# Fitting an antibody to an acidic face of a RelE/ParE toxin

An exposed methionine sat at the heart of this site, with acidic side chains beside it and phenylalanines nearby. The mostly helical surface belonged to a Flavobacteriaceae RelE/ParE family toxin from a type II toxin-antitoxin system.

Target sequence: MEINFTTSANISFEDEIEFILRKWNLDEVEKFMNLVDDFVNNLSKNPYLGKKSNKRAIRVFVISKQTTVIYKVFDDINRIDVLYFWNNKRNPKDLKKYII

Starting antibody Fv: VH: EVKLHQSGAELVNPGASVKISCKAPGYPFNRKLIEWVKQRPGHGLEWIGEILAIKGAQNYNEKFKDKATFTADTSSNTAYMQLSSLTSDDSAVYYCAKTPKDYWGQGTTVTVSS VL: DIELTQSPSSMYASLGERVTITCKASQDVGKSLNWFQQKPGKSPKTLIYHTDKLSDGVPSRFSGSGSGQDYSLIISSLEFEDMGIYYCLQRKRRRKTFGGGTKLELK

The two are predicted to dock like this:
Amino acid sequence: MEINFTTSANISFEDEIEFILRKWNLDEVEKFMNLVDDFVNNLSKNPYLGKKSNKRAIRVFVISKQTTVIYKVFDDINRIDVLYFWNNKRNPKDLKKYII
Amino acid sequence: EVKLHQSGAELVNPGASVKISCKAPGYPFNRKLIEWVKQRPGHGLEWIGEILAIKGAQNYNEKFKDKATFTADTSSNTAYMQLSSLTSDDSAVYYCAKTPKDYWGQGTTVTVSS
Amino acid sequence: DIELTQSPSSMYASLGERVTITCKASQDVGKSLNWFQQKPGKSPKTLIYHTDKLSDGVPSRFSGSGSGQDYSLIISSLEFEDMGIYYCLQRKRRRKTFGGGTKLELK
């Protein structure tokens, strides 16, 4: 199944990288990048790996203590869009606009 | 398949500097670490260091800290390594690679004349 | 530094043979271990990353395994294009290090 990163996913990914660099170091960025790559590989094989949300075809997957991935499955065109990399330390009420 | 393109071979004088480029056409650098590797004839591979292109964070092998300098230009998807104060020991093939999957460039041969 | 010791340093094998190359780390590398193939006159090619993940376009006859300090690259059925030098790389520590290489030649 084809995996696509939206503009919002790319921007939020970079924000997560910046957070990790500020708090820790480049080695931890590499670990995070490996977790994202593992997720993408697993997701291409199992589109329903993430947890259902209230919003149609939107799923969430916790990739680490810090980060949750929000994605959408387009079964009819065999495509998955990664929508957002959510920082778990943010106010959970703000997550609603991605999963409602 | 090779997805990185490096600049061409360099023949340089001792004491000079050289700047090697590494470009990832059609692929954004914003999710990649760019690594640099040295290989001398008859020797194995030596890790020089890495740069995170979008933030410029760098990690050097201490052996190369005074020899190599990394830069990156995310607008052109190009990473650079400058080697300074060249000696015959710097004659080698230099590779760039991108992480996490470590796709490699074709290599750049640097020859330091005697 | 984490030292990587590859075994054997060189070997001969026949077409269709199962080949195993090992990489022993001086410290636990937490599965942060990659494998590369280099054919004569070519750049290295990533085969396996993070111990057991197959890189794009790598034939399924290649596999990786291991944990802690002990890692292996396996070629289930050797083909003539598999000749070359194989390297492991640890990425656990800030200073990444390669193994010394294993030269694989056709018997």
């Amino acid at each position: 199944m084809e995996i696509n990163f939206t503009t919002s996913a790319n921007i939020s990914f970079e924000d997560e990288i910046e957070f990790i660099l500020r708090k820790w170091n480049l080695d931890e960025v590499e670990k995070f990048m490996n977790l994202v790559d593992d997720f993408v590989n697993n997701l291409s094989k199992n589109p329903y790996l993430g947890k259902k949300s209230n919003k149609r075809a939107i799923r969430v997957f916790v990739i680490s203590k810090q980060t949750t991935v929000i994605y959408k499955v387009f079964d009819d065109i065999n495509r998955i869009d990664v929508l957002y990399f959510w920082n778990n330390k943010r106010n959970p009420k703000d997550l609603k606009k991605y999963i409602i | 398949e090779v997805k990185l393109h490096q600049s061409g071979a360099e023949l340089v004088n001792p004491g000079a500097s050289v700047k090697i480029s590494c470009k990832a056409p059609g692929y954004p650098f914003n999710r990649k670490l760019i690594e640099w590797v040295k290989q001398r004839p008859g020797h194995g591979l030596e890790w020089i260091g890495e740069i995170l292109a979008i933030k410029g964070a760098q990690n050097y092998n201490e052996k190369f800290k005074d020899k190599a300098t990394f830069t990156a230009d995310t607008s052109s998807n190009t990473a650079y390594m400058q080697l300074s104060s060249l000696t015959s020991d710097d004659s080698a093939v230099y590779y760039c690679a991108k992480t996490p999957k470590d796709y490699w460039g074709q290599g750049t041969t640097v020859t330091v004349s005697s | 530094d984490i030292e990587l010791t590859q075994s054997p340093s060189s070997m001969y094998a026949s077409l269709g043979e199962r080949v195993t190359i090992t990489c022993k780390a001086s410290q636990d590398v937490g599965k942060s271990l990659n494998w590369f193939q280099q054919k004569p006159g070519k750049s290295p090619k990533t085969l396996i990353y993070h111990t057991d993940k197959l890189s794009d376009g790598v034939p399924s006859r290649f596999s990786g395994s291991g944990s802690g300090q002990d890692y292996s690259l396996i070629i289930s059925s050797l083909e003539f294009e598999d000749m070359g030098i194989y390297y492991c790389l640890q990425r656990k520590r800030r200073r990444k290090t390669f193994g010394g290489g294993t030269k694989l030649e056709l018997k």

Every gain, loss and tie below, like every structure, was computed rather than measured. Antibody residues are marked heavy or light and numbered sequentially along each chain; unmarked residues are the target's. Each variant was built on and compared with the reference, the best design so far.

## 1. Heavy 100

Heavy P100 in CDR-H3 rested against D37. Mutating P to T at position 100 left the ranking about level, so proline stayed. Threonine hydrogen-bonded to N34 instead, apparently an even trade.

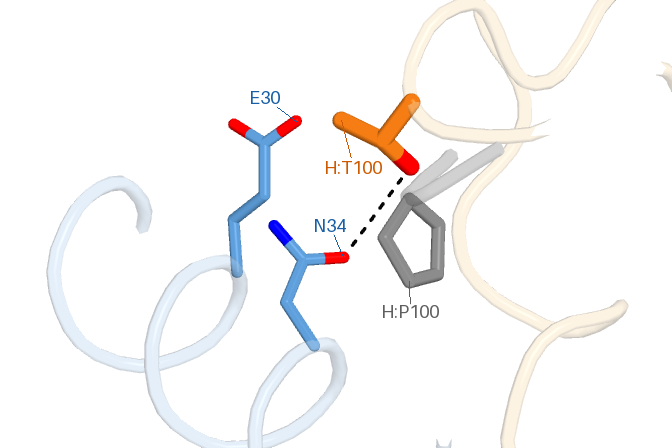
Heavy P to T at position 100 near E30 and N34, with the old binder overlaid on the new pose (old side chain gray, new orange, target blue). Throughout, dashed lines are the polar contacts of just the one model drawn; the discussion ignores those that don't recur across predictions.

## 2. Heavy 99

Heavy T99 only grazed E30. With T to I at position 99, the design ranked higher and became the reference. Isoleucine lay against E30, suggesting that even a charged residue offered useful packing surface.

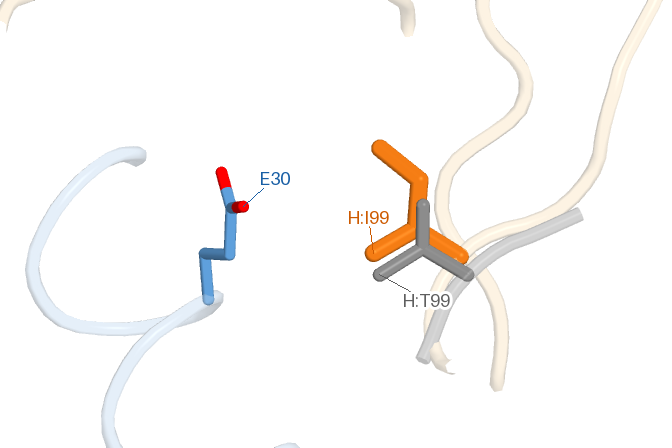
Heavy T to I at position 99, beside E30.

## 3. Heavy 30 and 54

The heavy mutations were N to T at position 30 and I to V at 54, where asparagine had hydrogen-bonded to E14 and isoleucine leaned on it. The calculation favored the pair, which was kept. Both new residues packed against E14, while heavy K101 lost a salt bridge to D37, so the contacts did not explain the gain.

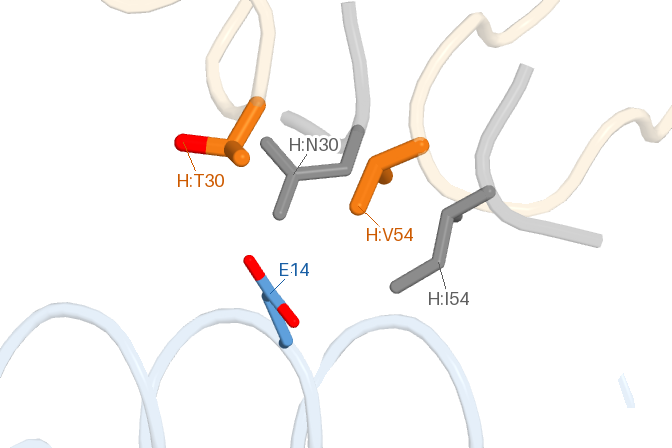
Heavy T30 and V54 replacing N and I, with E14.

## 4. Heavy 30 and 33, light 94

Heavy T to S at position 30 altered a contact with E14, and heavy L to I at 33 one with L26, E30 and M33. Light R to Y at 94 replaced a residue skimming D27. The ranking hardly moved, and the reference stood. Packing persisted, and new hydrogen bonds to E14 and, through backbone, D27 brought no evident net benefit.

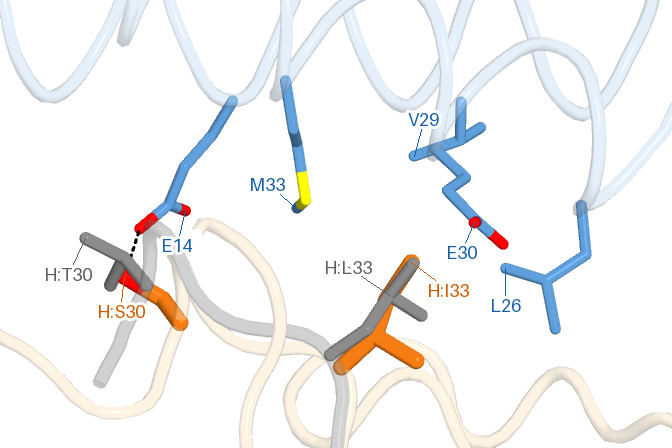
Heavy S30 and I33 replacing T and L, with E14, L26, E30 and M33.

## 5. Heavy 29, 31 and 101, light 94

The heavy chain took F to Y at position 29 (previously without a steady contact), R to A at 31 (on F5 and F13) and K to R at 101 (on D37). Light R to Y at 94, near D27, returned. This variant was predicted to bind better and was carried forward.

Heavy Y29 met F5 and F13 and hydrogen-bonded to D37, perhaps using room freed by heavy A31. Heavy R101 formed a salt bridge with D37, heavy T30 hydrogen-bonded to N10 and E14, and light Y94 made a backbone hydrogen bond with D27. No mutation could be credited alone.

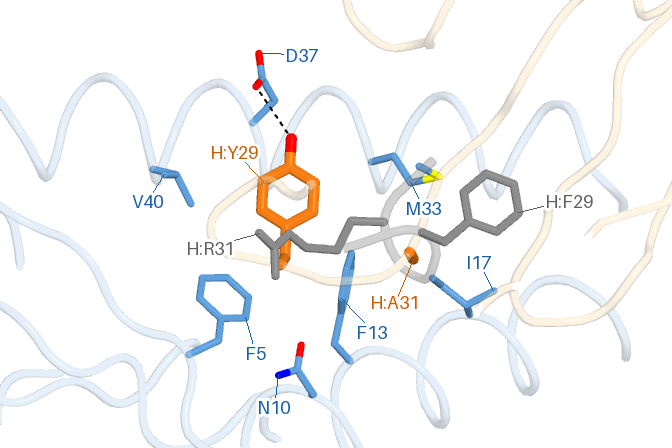
Heavy Y29 and A31 replacing F and R, with F5, N10, F13 and D37.

## 6. Heavy 28, 29 and 57, light 91

The heavy mutations were P to T at position 28 (on I3 and F5), Y to N at 29 (on F5, F13 and D37) and A to L at 57 (on L21). Light R to S at 91 removed E30's salt-bridge partner. The variant ranked far worse and was dropped. It could not be placed reliably, plausibly because aromatic packing and a charge pair disappeared together.

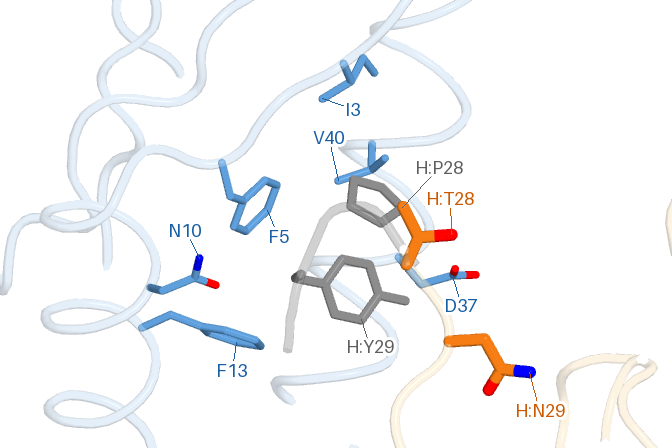
Heavy T28 and N29 replacing P and Y, overlaid on the earlier pose near I3, F5, F13 and D37.

## 7. Heavy 28, 33 and 58

This variant combined heavy P to I at position 28 (on I3 and F5), L to I at 33 (on L26, E30 and M33) and Q to T at 58 (brushing L26). The modelled interaction got stronger, giving a new reference. Their contacts stayed alike except that heavy I33 left L26, so the cause was unclear.

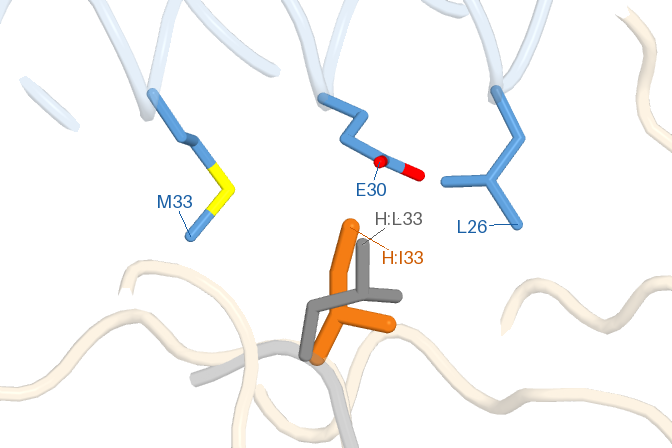
Heavy L to I at position 33, with L26, E30 and M33.

## 8. Heavy 55, light 53

Heavy K to L at position 55 changed a residue lying on E14, and light K to R at 53 one paired with D38. The calculation showed no preference, and neither was kept. Leucine shifted to E18 while arginine preserved the salt bridge, seemingly equivalent arrangements.

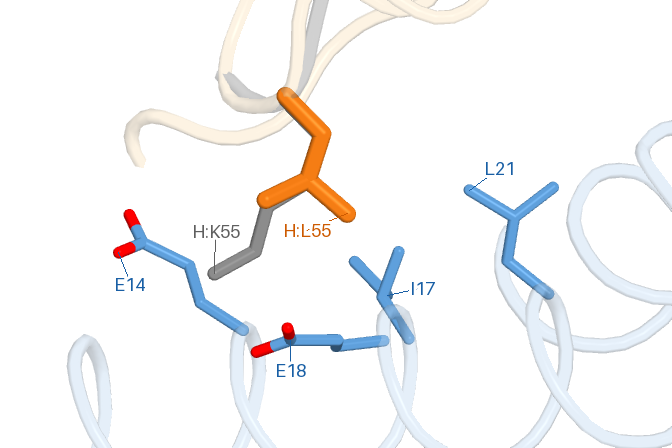
Heavy K to L at position 55, with E14, I17, E18 and L21.

## 9. Heavy 32, light 53 and 93

Light K to R at position 53, opposite D38, returned with light R to K at 93 and heavy K to Y at 32, which had grazed D27 and M33 respectively. The result was roughly a tie, leaving the reference in place. Unchanged contacts probably explained why.

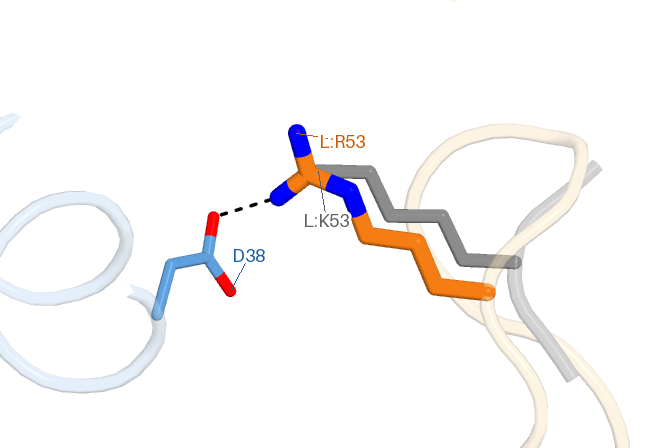
Light K to R at position 53, with D38.

## 10. Heavy 28, 30 and 101, light 53

Heavy I to L at position 28 (on I3 and F5) and T to S at 30 (bonded to N10 and E14) accompanied heavy R to N at 101 and light K to W at 53, the salt-bridge partners of D37 and D38. The set was strongly disfavored and discarded. Heavy L28 reached further, to N4 and V40, but the N10 bonds and both bridges vanished, which likely outweighed that packing.

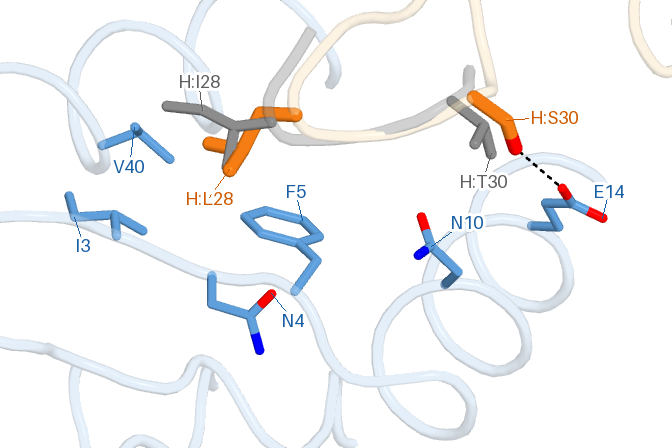
Heavy L28 and S30 replacing I and T, with I3, F5, N10 and E14.

## 11. Heavy 29 and 55

Heavy Y to R at position 29 replaced the ring touching F5, F13 and D37, alongside heavy K to H at 55, on E14. Predicted binding was far worse, and the reference held. Histidine found L21, but arginine merely brushed N10, and its loop neighbors lost contacts with I3 and N10. The tyrosine may have braced the whole loop.

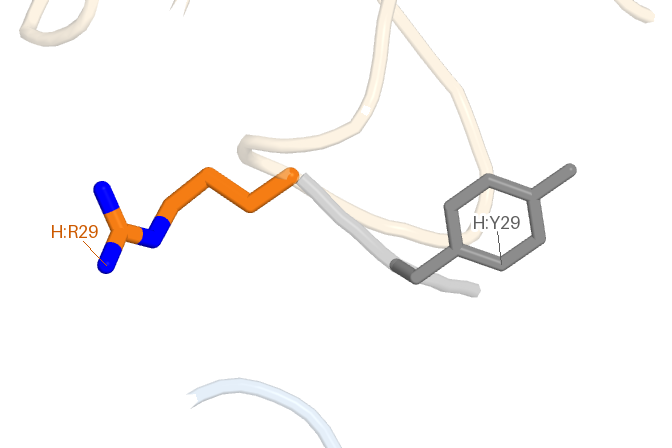
Heavy Y to R at position 29, with the old binder overlaid on the new pose.

## 12. Heavy 34 and 55, light 95

Heavy K to L at position 55, on E14, came with heavy I to M at 34 and light R to P at 95, neither in steady contact. This variant ranked lower and was set aside. Leucine covered E18 and L21, but light Y94 lost its D27 bond and heavy T30 a bond to N10. The noncontacting mutations may have reshaped their loops.

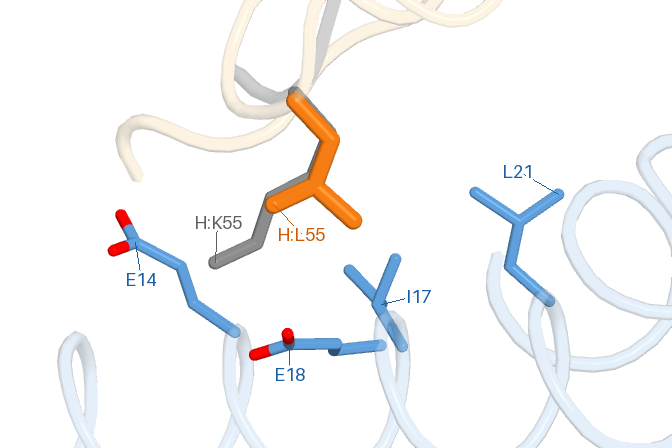
Heavy K to L at position 55, with E14, I17, E18 and L21.

## 13. Heavy 55 and 99, light 49 and 91

The heavy chain took K to Y at position 55 (on E14) and I to F at 99 (on E30). The light took Y to E at 49 (grazing D38) and R to L at 91 (bridged to E30). The modelled interaction got much weaker, so none was retained. No dependable pose emerged; crowding and a more negative binder were possible causes.

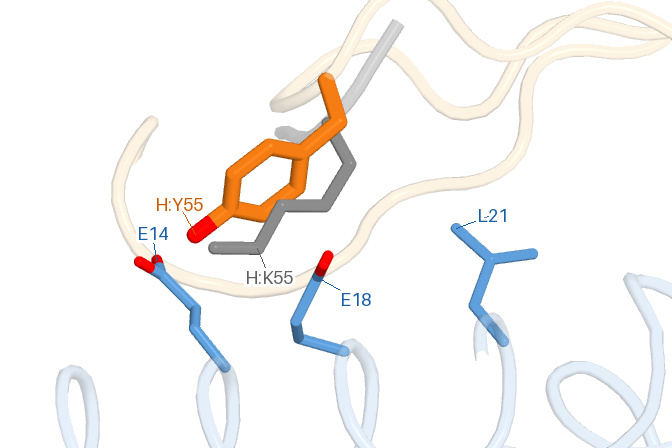
Heavy K to Y at position 55, overlaid on the earlier pose near E14, E18 and L21.

## 14. Heavy 100, light 93 and 96

Heavy P to V at position 100 (on M33 and D37) joined light R to H at 93 (skimming D27) and light K to M at 96 (bridged to D27 and E30). Ranking far lower, the variant was dropped. Its placement was uncertain, though losing positive charge opposite two acids was a plausible cost.

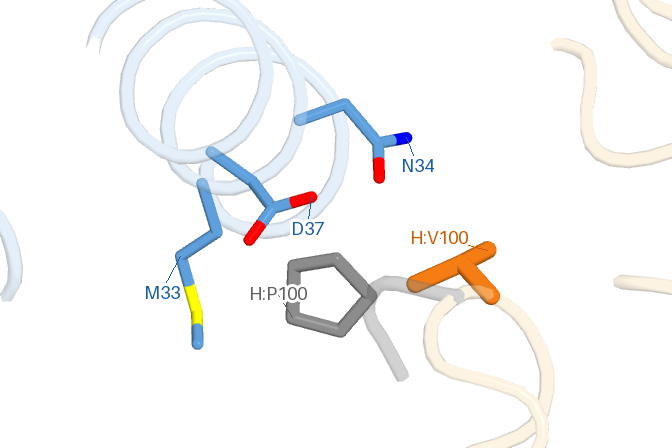
Heavy P to V at position 100, overlaid on the earlier pose near M33, N34 and D37.

## 15. Heavy 28, 53 and 55, light 92

The heavy mutations were I to V at position 28 (on I3 and F5), A to N at 53 (no lasting contact) and K to L at 55 (on E14). Light K to S at 92 removed a positive charge near the target's K31. The combination ranked better and became the reference.

Leucine spanned I17, E18 and L21, although valine kept only F5, heavy T30 lost side-chain hydrogen bonds and heavy A31 left F13. Broader packing and reduced repulsion may have cooperated, since earlier variants with this leucine had not gained.

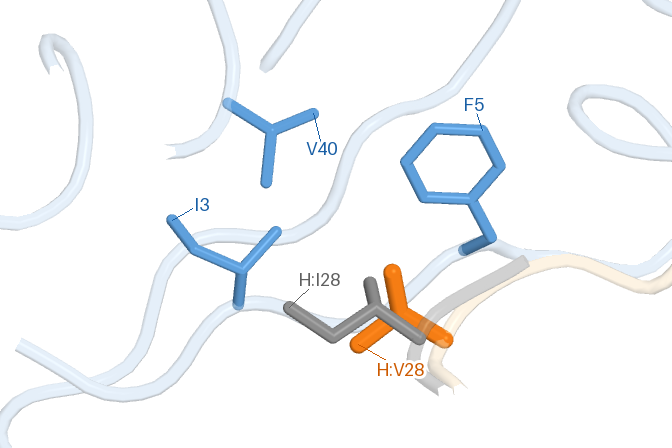
Heavy I to V at position 28, with I3, F5 and V40.

## 16. Heavy 28, 30 and 99, light 96

Heavy V to N at position 28 (on F5), T to K at 30 (backbone-bonded to N10) and I to V at 99 (on E30) came with light K to R at 96 (bridged to D27). The calculation disfavored them, and the reference remained. Asparagine bonded to the I3 backbone and arginine bridged D27 and E30. However, the N10 bond went, and heavy Y27 and Y29 lost their D37 bonds, suggesting a displaced CDR-H1.

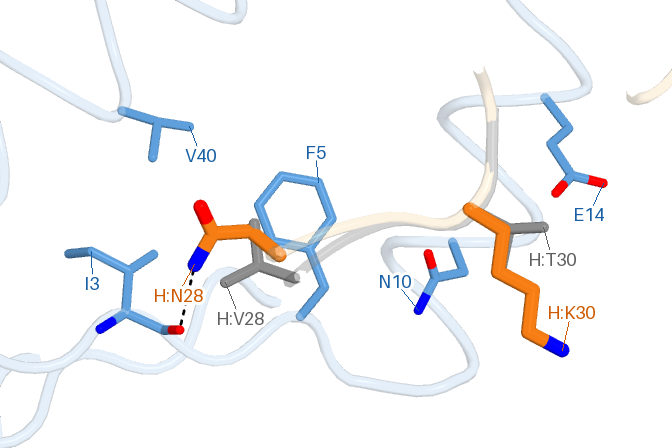
Heavy N28 and K30 replacing V and T, with I3, F5, N10 and E14.

## What this target wanted

Variant 15 was the best overall, ranking far above the start with a confidently predicted interface.

Final sequences: VH: EVKLHQSGAELVNPGASVKISCKAPGYVYTAKIIEWVKQRPGHGLEWIGEILNVLGATNYNEKFKDKATFTADTSSNTAYMQLSSLTSDDSAVYYCAKIPRDYWGQGTTVTVSS VL: DIELTQSPSSMYASLGERVTITCKASQDVGKSLNWFQQKPGKSPKTLIYHTDKLSDGVPSRFSGSGSGQDYSLIISSLEFEDMGIYYCLQRSRYRKTFGGGTKLELK

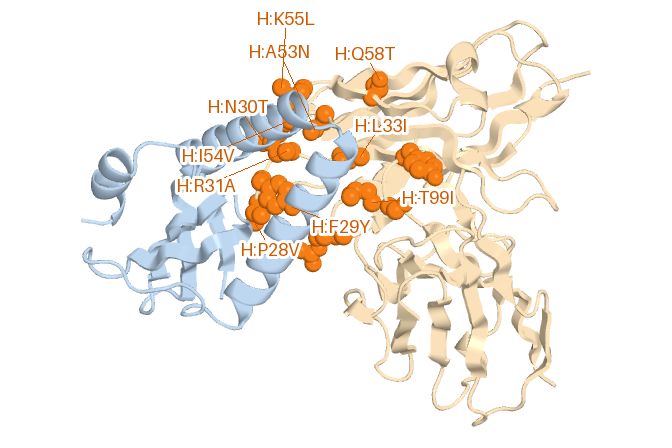
The final complex, with target pale blue, binder pale orange and side chains changed from the start as orange spheres.

The predictions favored tyrosine at heavy 29, with its ring on F5 and F13 and a hydrogen bond to D37. They also favored aliphatic packing: heavy I99 on E30, the only gain traced to a single mutation, with heavy I33, L52 and P100 around M33. Leucine at heavy 55 accompanied a gain in just one combination.

Around that core, the preferred designs kept positive side chains at light 91, 96 and 53 and heavy 101, facing E30, D27, D38 and D37, and the best had a neutral one near K31. The calculations argued against removing those charge pairs, replacing the tyrosine with a nonaromatic polar residue, or disturbing CDR-H1, although each warning came from mutations made together.